# Antibody side chains at the surface of a YCII-related protein

The target was the YCII-related domain-containing protein from Fundidesulfovibrio.

Target sequence: MQADQTYLMLFEPNRPDFLQTMTDEERSVMTAHGAHCRELAAQGRVVLLGVCTDGAYGVLVFRAQSPEESRAFFEADPAVRAGIVTPRLHPFQVAMP

Starting Fv, with the heavy (H:) and light (L:) chains each numbered sequentially: VH: QVQLVQSGAEVKKPGSSVKVSCKASGGTSITHGLSWVRQAPGQGLEWMGWILTFFDVANYAQKFQGRVIITADESSNTAYMELNSLKSEDTAVYYCAKNHYKKIKKKNNNGLEMKSIWGQGTMVTVSS VL: DIVLTQTPLSLPVSLGDQASISCRSSQSLQNKYGITYLHWYLQKPGQSPKLLIYKVSNRASGVPDRFSGSGSGTDFTLKISRVEAEDLGVYFCSQETETMQLTFGAGTKLELK

Folding the sequences together gives this model.
């Protein structure tokens, strides 16, 4: 059994004031995005899930067994697929809880 | 028709709690930017907080921090506001409200039109 | 944090008058993208607030063109060119911060002399 590695995912909205000006279509995509993140959390793989309240980033710190697995998660993300957020994925180490 | 429909009026004793519901219907969703605002009789509007339902993240006005809990149930398209440790000065009409934007097509094809949708209000009366 | 001060608090008018309502903010409302989320609402007795003007000067759908909004920075104005009976009620300015927190002015009651 190989130990999981930790990754940081940042979701940057693709336009200014996204949270303040979200359209109905974008809201539907973000609902699916939330469900996608919750599915990963249900597997016990989420270290932290959050959102900057000024809309700068969504933040997900999670575990995966390989870089390929970590990329597969964000490539399947409905918000990434719809092009309303840009994902940035980095290997990550938690310094404090 | 897009609507926010709130639960009915409540009469409460000091020290108790109230939980007001707000159900979205007519093709709208509670998934972002839904706020709770109250209005005491003869007074102005007071923001209490908002919720981003896709992450279950709520933000509260400092005055209500520690007494208010805003939650949502996406499966029923319903948001809730719970106010604890009620006092007589909490007597007010409580509104849920959301702003949302709709693309408007025009020659330049880039405009967003704001819509503001308010529930009908829920009177909460706190008295002995 | 942000305070919106409306003047006047009561504005008696005759029908057909021009009316002007001021909203002043304790600090600039322009965000880092140069956008100002300053809105105007009308609340009639027994009703929920209704949006009139959004982002300083944009009329909401269905709002007559006798309503106009203007201003920048800290000073904003709502004007009604010819007051009609349906315009009576309480007018609120409101602003939205970058964290989507809302602030409301105390209101201006537009009423008949």
């Amino acid at each position: 059994m190989q130990a999981d590695q930790t990754y940081l995912m940042l979701f940057e909205p693709n336009r200014p004031d996204f949270l303040q000006t979200m359209t109905d279509e974008e809201r539907s995509v973000m609902t699916a995005h939330g469900a996608h993140c919750r599915e990963l959390a249900a597997q016990g793989r989420v270290v932290l899930l959050g959102v900057c309240t000024d809309g700068a980033y969504g933040v997900l710190v999670f575990r995966a067994q390989s870089p390929e697995e970590s990329r597969a998660f964000f490539e399947a993300d409905p918000a990434v697929r719809a092009g309303i957020v840009t994902p940035r994925l980095h290997p990550f180490q938690v310094a404090m809880p | 028709q897009v609507q926010l429909v709130q639960s009915g009026a409540e009469v409460k004793k000091p020290g108790s709690s109230v939980k007001v519901s707000c159900k979205a219907s007519g093709g709208t969703s509670i998934t972002h930017g839904l706020s709770w605002v109250r209005q005491a009789p003869g007074q102005g509007l007071e923001w209490m907080g908002w919720i981003l339902t896709f992450f279950d993240v709520a933000n509260y006005a400092q005055k209500f921090q520690g007494r208010v809990i805003i939650t949502a149930d996406e499966s029923s398209n319903t948001a809730y506001m719970e106010l604890n440790s009620l006092k007589s000065e909490d007597t007010a009409v409580y509104y849920c409200a959301k702003n949302h934007y709709k693309k408007i097509k025009k020659k330049n094809n880039n405009g967003l039109e704001m819509k503001s949708i308010w529930g009908q209000g829920t009177m909460v009366t706190v008295s002995s | 944090d942000i305070v919106l001060t409306q003047t006047p608090l009561s504005l008696p008018v005759s029908l057909g008058d021009q009316a002007s309502i001021s909203c002043r903010s304790s600090q600039s409302l322009q965000n880092k993208y140069g956008i100002t989320y300053l809105h105007w609402y009308l609340q009639k007795p027994g009703q929920s607030p209704k949006l009139l003007i959004y982002k300083v000067s944009n009329r909401a759908s269905g709002v007559p063109d006798r309503f106009s909004g203007s201003g920048s920075g800290t000073d904003f104005t709502l004007k009604i060119s010819r007051v009609e009976a349906e315009d009576l009620g309480v007018y609120f300015c409101s602003q939205e911060t970058e964290t989507m927190q809302l602030t409301f002015g105390a209101g201006t009651k537009l009423e008949l002399k």

The structures and all effects on binding are a prediction model's presumably reasonable guesses, not measurements.

## The Met22–Met30 patch and the Asp17 loop

The first design combined H:p.Phe54Trp, L:p.Tyr37Ala and L:p.Thr99Asn. H:Phe54 in CDR-H2 had rested on Met22 and Met30 (unprefixed residues are the target's). L:Tyr37 in CDR-L1 had hydrogen-bonded to Asp17 and covered Gln20 and Thr21, while L:Thr99 in CDR-L3 lay against Thr53 and Asp54. It ranked worse than the start, which remained the working design. The tryptophan added Leu19 and the asparagine hydrogen-bonded to Thr53, but the alanine lost the tyrosine's contacts, perhaps outweighing those gains.

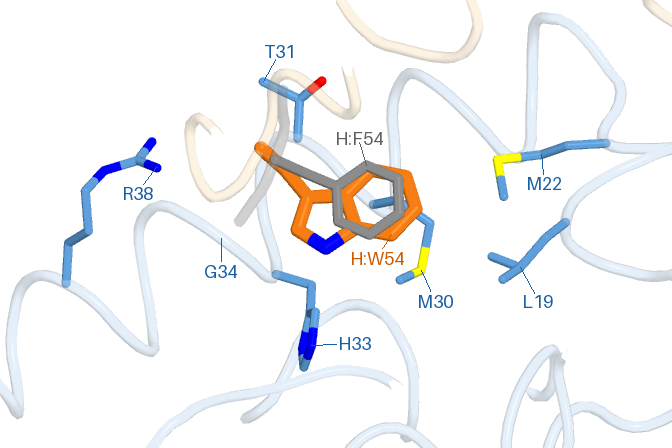
H:p.Phe54Trp near Leu19, Met22, Met30 and Arg38, with the old side chain gray, the new one orange and target residues blue. These views use one predicted model apiece and draw its polar contacts as dashes; the discussion ignores those that don't recur across predictions.

Next, H:p.Phe54Glu removed the ring from the methionines, and H:p.Tyr101Asp replaced a CDR-H3 residue lying on Gln20 and Thr21. The prediction was about level, and neither replacement was kept. H:Glu54 retained only the position's backbone hydrogen bond to Arg38. H:Asp101 touched Thr21 and formed a backbone hydrogen bond with Met22, possibly offsetting the lost packing.

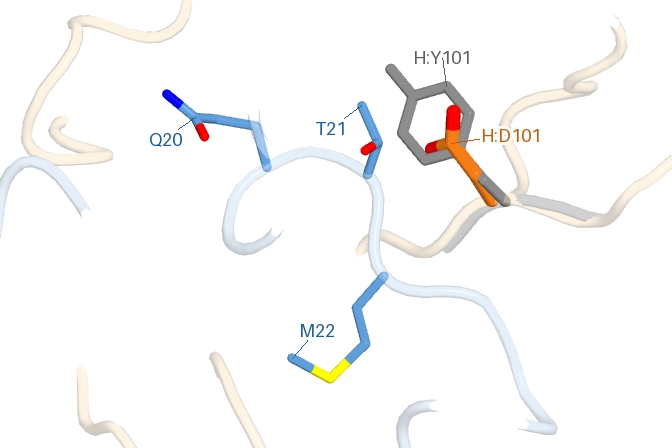
H:p.Tyr101Asp beside Gln20, Thr21 and Met22.

L:p.Tyr33Phe, L:p.Tyr37Thr and L:p.Thr99Gln altered both tyrosines at Asp17, of which L:Tyr33 also covered Pro16, and the threonine at Thr53 and Asp54. This design came out behind. The model could not place it reliably, so no contacts were available to explain why.

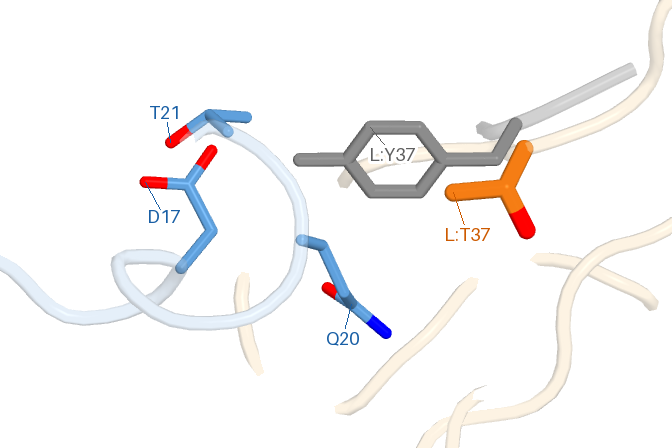
L:p.Tyr37Thr with Asp17, Gln20 and Thr21.

## The stretch from Arg15 to Arg27

H:p.Gly33Ile added a side chain at a CDR-H1 position without steady contact. With it came H:p.Tyr101His, at Gln20 and Thr21, and L:p.Tyr33His, at Pro16 and Asp17. The combination ranked far better and became the working design. H:Ile33 grazed Leu19, H:His101 lay on Thr21 and Thr23, and L:His33 kept Pro16. In addition, H:Leu52 reached Leu19, and L:Glu96 took over from the L:Thr97 backbone in hydrogen-bonding to Gln20. More nonpolar cover for Leu19 may have helped, though no single replacement could be credited.

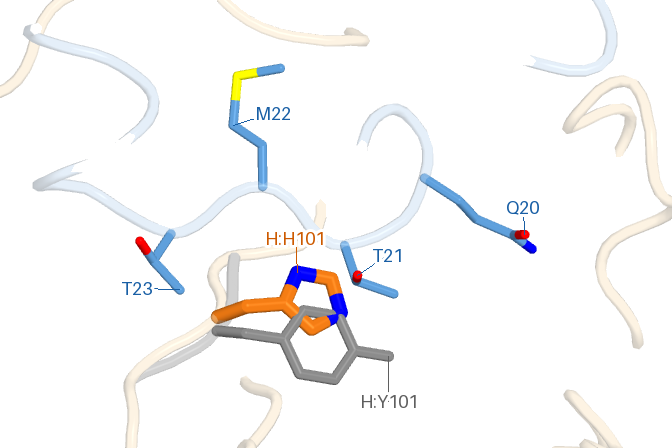
H:p.Tyr101His beside Gln20, Thr21, Met22 and Thr23.

H:p.Leu112Tyr and L:p.Glu98Leu changed two peripheral residues, the first skimming Arg15, Thr21 and Thr23, the second Thr53 and Asp54. The pair fell far behind the working design. H:Tyr112 hydrogen-bonded to Arg15 and touched Thr23, while L:Leu98 made no lasting contact. The loss of H:Leu52's contact with Leu19 and of the L:Glu96–Gln20 bond suggested a cost beyond the replaced positions.

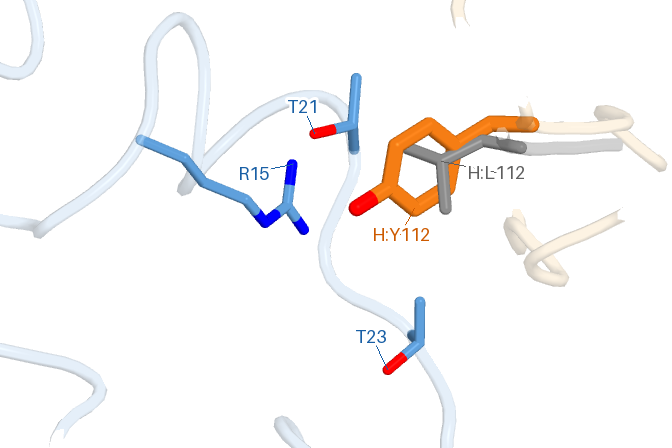
H:p.Leu112Tyr near Arg15, Thr21 and Thr23.

H:p.Thr31Trp, H:p.His101Leu and L:p.Asn31Tyr replaced, respectively, a contact with Arg27, packing against Thr21 and Thr23, and a hydrogen bond to Asp17. The result ranked far worse. The tryptophan only brushed Arg27 and Thr31, the leucine kept just Thr21, and the tyrosine found no partner. Both L:Tyr37 and L:Glu96 lost Gln20, so greasier side chains seemed a poor match for this polar surface.

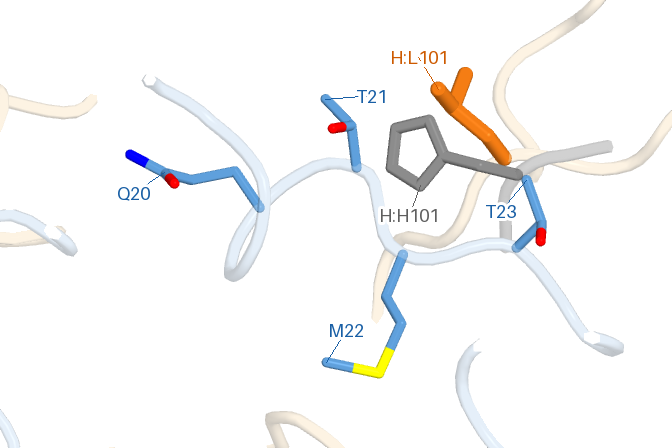
H:p.His101Leu beside Gln20, Thr21, Met22 and Thr23.

Within CDR-H3, H:p.His100Tyr replaced a hydrogen-bonding partner of Asp24, and H:p.Leu112His revisited the loosely engaged leucine. The prediction put this design behind. H:Tyr100 lay against Asp24 and Arg27 without the hydrogen bond, and H:His112 touched Thr23. Packing may not have repaid the missing polar bonds, which again included L:Glu96–Gln20.

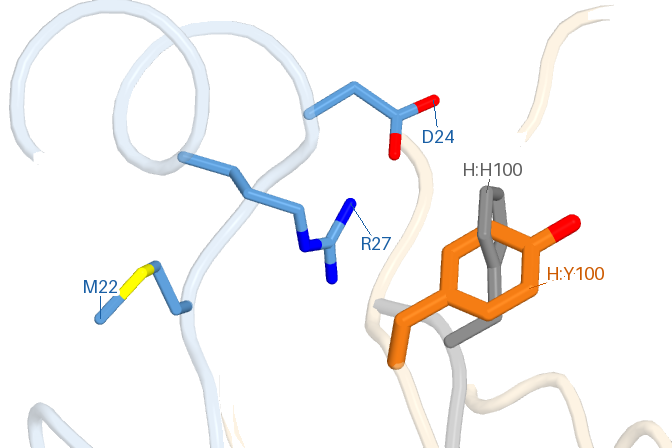
H:p.His100Tyr near Met22, Asp24 and Arg27.

## Leu19, Gln20 and the Val51–Asp54 segment

H:p.Leu52Ser shortened a side chain touching Leu19 and Val51. It was joined by H:p.Asn99His, at a position with no steady contact, and L:p.Glu98Asp, on the fringe of Thr53 and Asp54. Together they ranked far worse. The serine lost the leucine's contacts, and the other new residues touched the target only lightly. H:Val57 also left Val51 and H:Phe55 left His33, suggesting that the leucine had helped seat CDR-H2.

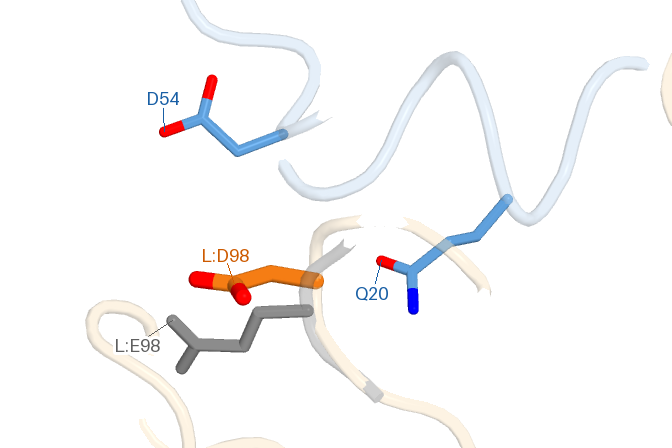
L:p.Glu98Asp near Gln20 and Asp54.

Another design carried H:p.Trp50Tyr, L:p.Thr97Ile and L:p.Thr99His. The tryptophan had pressed against Thr53, L:Thr97 had grazed Gln20, and L:Thr99 had met Thr53 and Asp54. It came out far behind in the prediction. H:Tyr50 scarcely reached Thr53 and L:Ile97 was disengaged, although L:His99 hydrogen-bonded to Thr53. As in the first design, a new bond to Thr53 was not enough, perhaps because packing was lost.

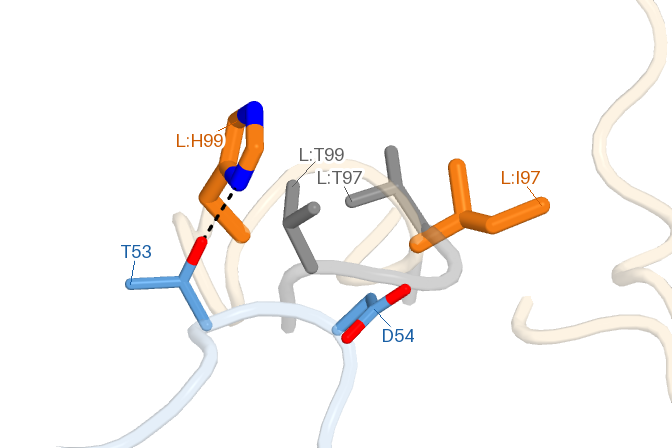
L:p.Thr99His and L:p.Thr97Ile with Thr53 and Asp54.

On its own, L:p.Thr97Val exchanged a hydroxyl for a methyl group at the light contact with Gln20. It ranked worse. The valine still brushed Gln20, but the L:Glu96–Gln20 bond disappeared, as did the contacts of L:Tyr37 with Thr21 and H:Val57 with Val51. Since the shape hardly changed, the hydroxyl probably helped organize its neighbors.

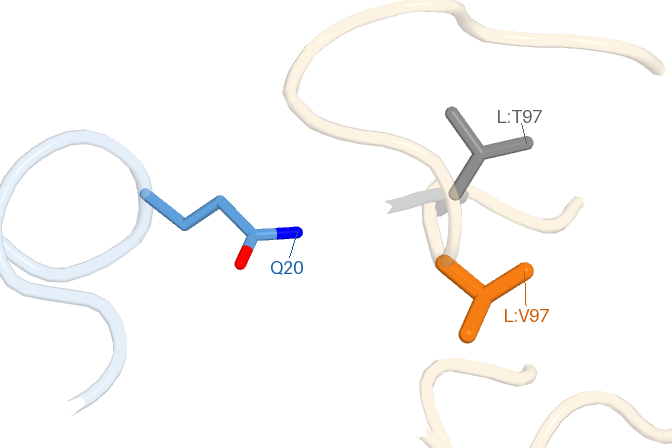
L:p.Thr97Val beside Gln20.

H:p.Leu52Val, also tested alone, trimmed the leucine spanning Leu19 and Val51. This design came out behind. Valine kept Leu19 but lost Val51, even as H:Ile33 settled onto Leu19. As the serine had hinted, the position appeared to need a nonpolar side chain long enough to reach the strand.

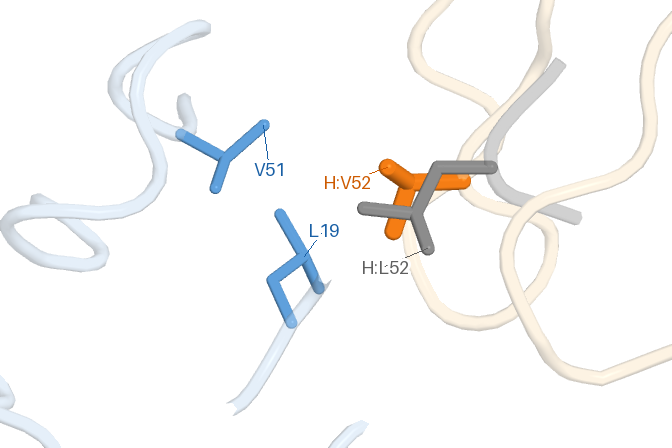
H:p.Leu52Val with Leu19 and Val51.

## The Arg27–Arg38 helix and its surroundings

H:p.His32Gly removed a CDR-H1 side chain that had touched Met22 and Arg27 and hydrogen-bonded to Arg27 and the Leu19 backbone. The design ranked better, and the glycine was carried forward. It made only faint contact itself, but H:Thr31 gained hydrogen bonds to Arg27 and the target's Thr31, and H:Ile33 closed on Leu19. Despite its contacts, the histidine may have kept its neighbors from fitting.

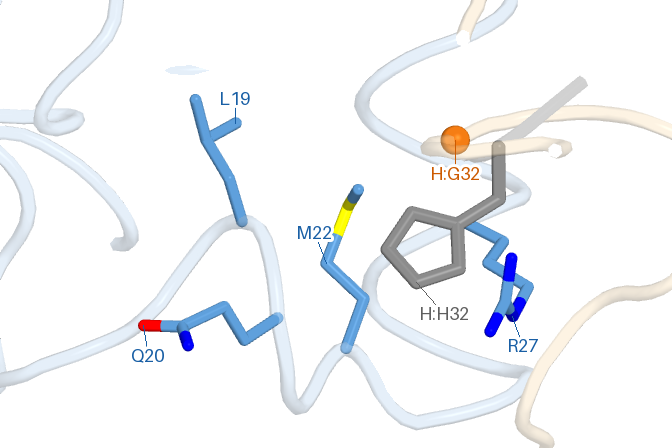
H:p.His32Gly near Leu19, Gln20, Met22 and Arg27.

H:p.Phe55Tyr added a hydroxyl to a ring lying against His33, Cys37 and Leu49, while H:p.Lys103Pro replaced a lysine just reaching Thr23. The prediction placed the pair ahead, and both joined the working design. H:Tyr55 hydrogen-bonded to His33 and lay along Leu49, Gly50 and Val51, and H:Pro103 rested on Thr23. The hydroxyl may have anchored the ring and the proline stiffened CDR-H3, but their contributions were not separated.

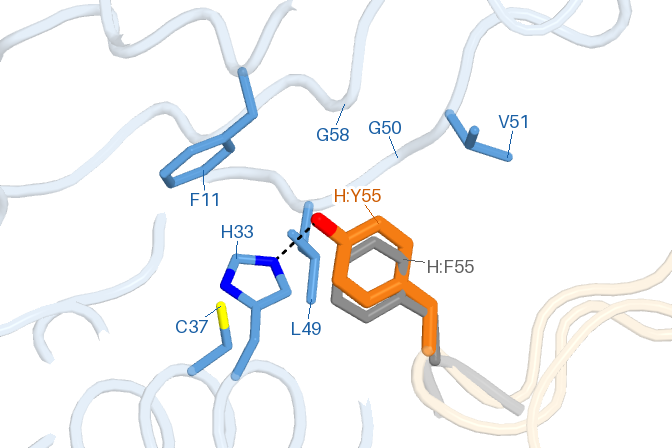
H:p.Phe55Tyr among His33, Cys37, Leu49, Gly50 and Val51.

H:p.Ser29Ala altered a marginal contact with Thr31. Alongside it, H:p.Phe54Ile replaced the ring now covering Leu19, Met22, Met30 and His33, and L:p.Tyr37Leu the tyrosine at Asp17 and Thr21. The ranking was essentially unchanged, and the working design stayed. The alanine remained marginal, the isoleucine kept Met30 and the backbone bond to Arg38, and the leucine skimmed Asp17 and Gln20. Hydrogen bonds to Asp17, Gln20 and Asp24 vanished, so the contacts did not explain the tie.

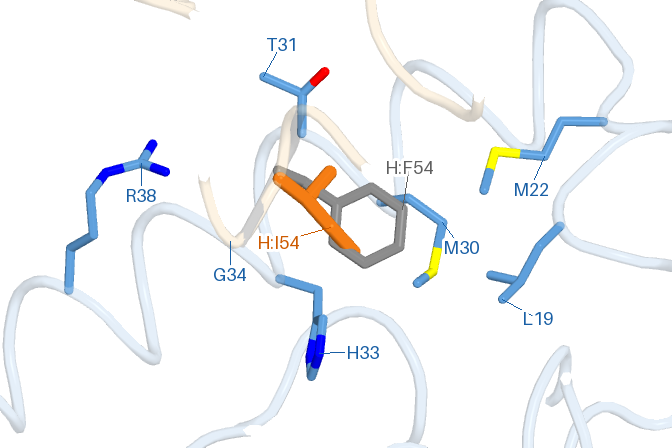
H:p.Phe54Ile near Leu19, Met22, Met30, His33 and Arg38.

H:p.Thr31Ile changed the residue touching Arg27 and bonded to Thr31, and H:p.Tyr55Glu the ring between His33 and the Leu49 strand. This design ranked far worse. The isoleucine kept Arg27 but lost the bond to Thr31, and the glutamate hardly met His33 or Leu49. Replacing an aromatic ring with a charge in this largely nonpolar site was a likely cause.

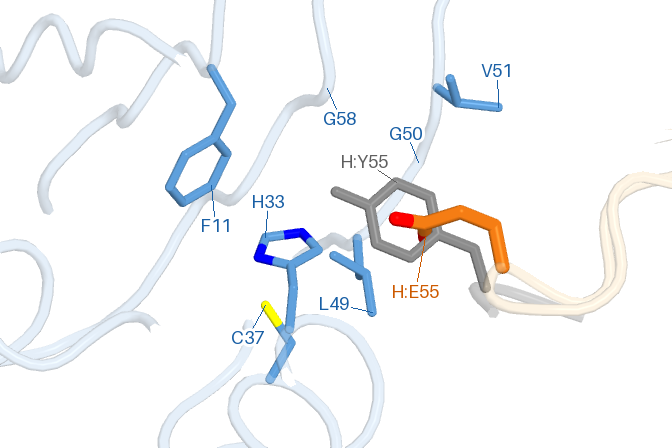
H:p.Tyr55Glu among His33, Cys37, Leu49, Gly50 and Val51.

## Around the Leu19–Asp24 stretch

H:p.Leu112Trp and L:p.Met100Trp enlarged the leucine near Arg15, Thr21 and Thr23 and the methionine on Leu19 and Gln20. They came out behind in the prediction. L:Trp100 extended to Val51 and Thr53, and H:Trp112 touched Thr23, but H:Pro103 lost Thr23 and L:Thr99 lost Asp54. The large rings may have displaced their neighbors.

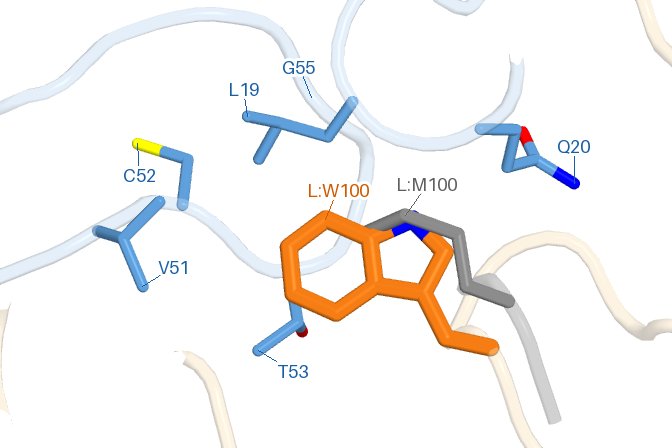
L:p.Met100Trp near Leu19, Gln20, Val51 and Thr53.

H:p.Phe54Ser, H:p.His101Thr and L:p.Tyr37Arg replaced the ring on the methionine patch, the histidine on Thr21 and the tyrosine bonded to Asp17. The design ranked worse. The serine kept only the backbone bond to Arg38, the threonine hydrogen-bonded to the Thr21 backbone, and the arginine formed a salt bridge with Asp17. Because earlier designs had lost either ring without falling behind, the cost may have lain elsewhere, such as in the broken H:His100–Asp24 and L:Asn31–Asp17 bonds together.

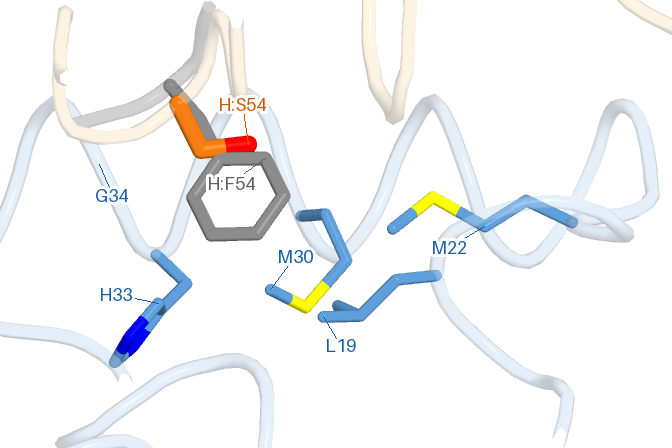
H:p.Phe54Ser near Leu19, Met22, Met30 and His33.

H:p.Ser29Lys and H:p.Gly32Arg put positive charges at CDR-H1 positions that had only grazed Thr31 and Met22, respectively. The prediction left this design far behind. The lysine found no partner, and the arginine formed a salt bridge with Asp24 but lay against Arg27. Repulsion was a plausible cause, along with renewed crowding where removing histidine had helped.

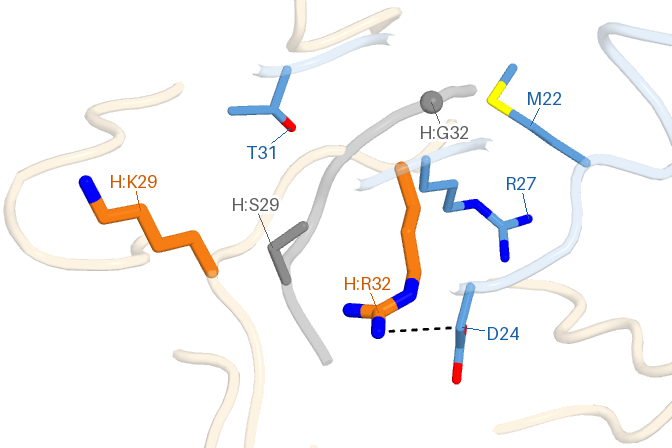
H:p.Gly32Arg and H:p.Ser29Lys with Met22, Asp24, Arg27 and Thr31.

## The interface as a whole

The best design carried H:p.His32Gly, H:p.Gly33Ile, H:p.Phe55Tyr, H:p.Tyr101His, H:p.Lys103Pro and L:p.Tyr33His. It ranked far better than the start, with a confidently predicted interface.

Final sequence: VH: QVQLVQSGAEVKKPGSSVKVSCKASGGTSITGILSWVRQAPGQGLEWMGWILTFYDVANYAQKFQGRVIITADESSNTAYMELNSLKSEDTAVYYCAKNHHKPIKKKNNNGLEMKSIWGQGTMVTVSS VL: DIVLTQTPLSLPVSLGDQASISCRSSQSLQNKHGITYLHWYLQKPGQSPKLLIYKVSNRASGVPDRFSGSGSGTDFTLKISRVEAEDLGVYFCSQETETMQLTFGAGTKLELK

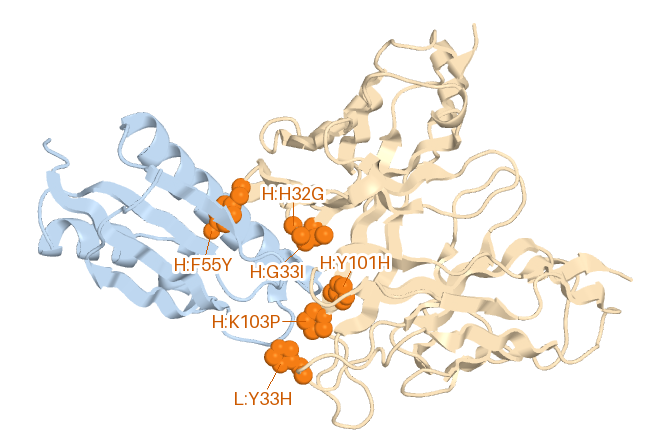
The final complex, with the target pale blue, the binder pale orange and side chains differing from the start as orange spheres.

The predictions favored nonpolar cover for Leu19 and Val51, supplied by H:Ile33, H:Leu52 and L:Met100, with H:Tyr55 between His33 and the strand and H:Trp50 on Thr53. H:Phe54 covered the methionines, though this position seemed more tolerant, and its backbone bond to Arg38 survived every replacement.

Around that core, the favored designs offered polar partners: L:Asn31 and L:Tyr37 for Asp17, L:Glu96 for Gln20, H:His100 for Asp24, H:Thr31 for Thr31 and L:Lys32 for Asp54. H:His101 and H:Pro103 lay along Thr21 and Thr23. The clearest preferences, from single replacements, were for glycine over histidine at H:32, leucine over valine at H:52 and threonine over valine at L:97.

With less certainty, since these came in combinations, the predictions disfavored added positive charge beside Arg27, an acid at H:55, and large rings at H:31, H:112 and L:100. A new hydrogen bond or salt bridge was often not enough when neighboring contacts were lost.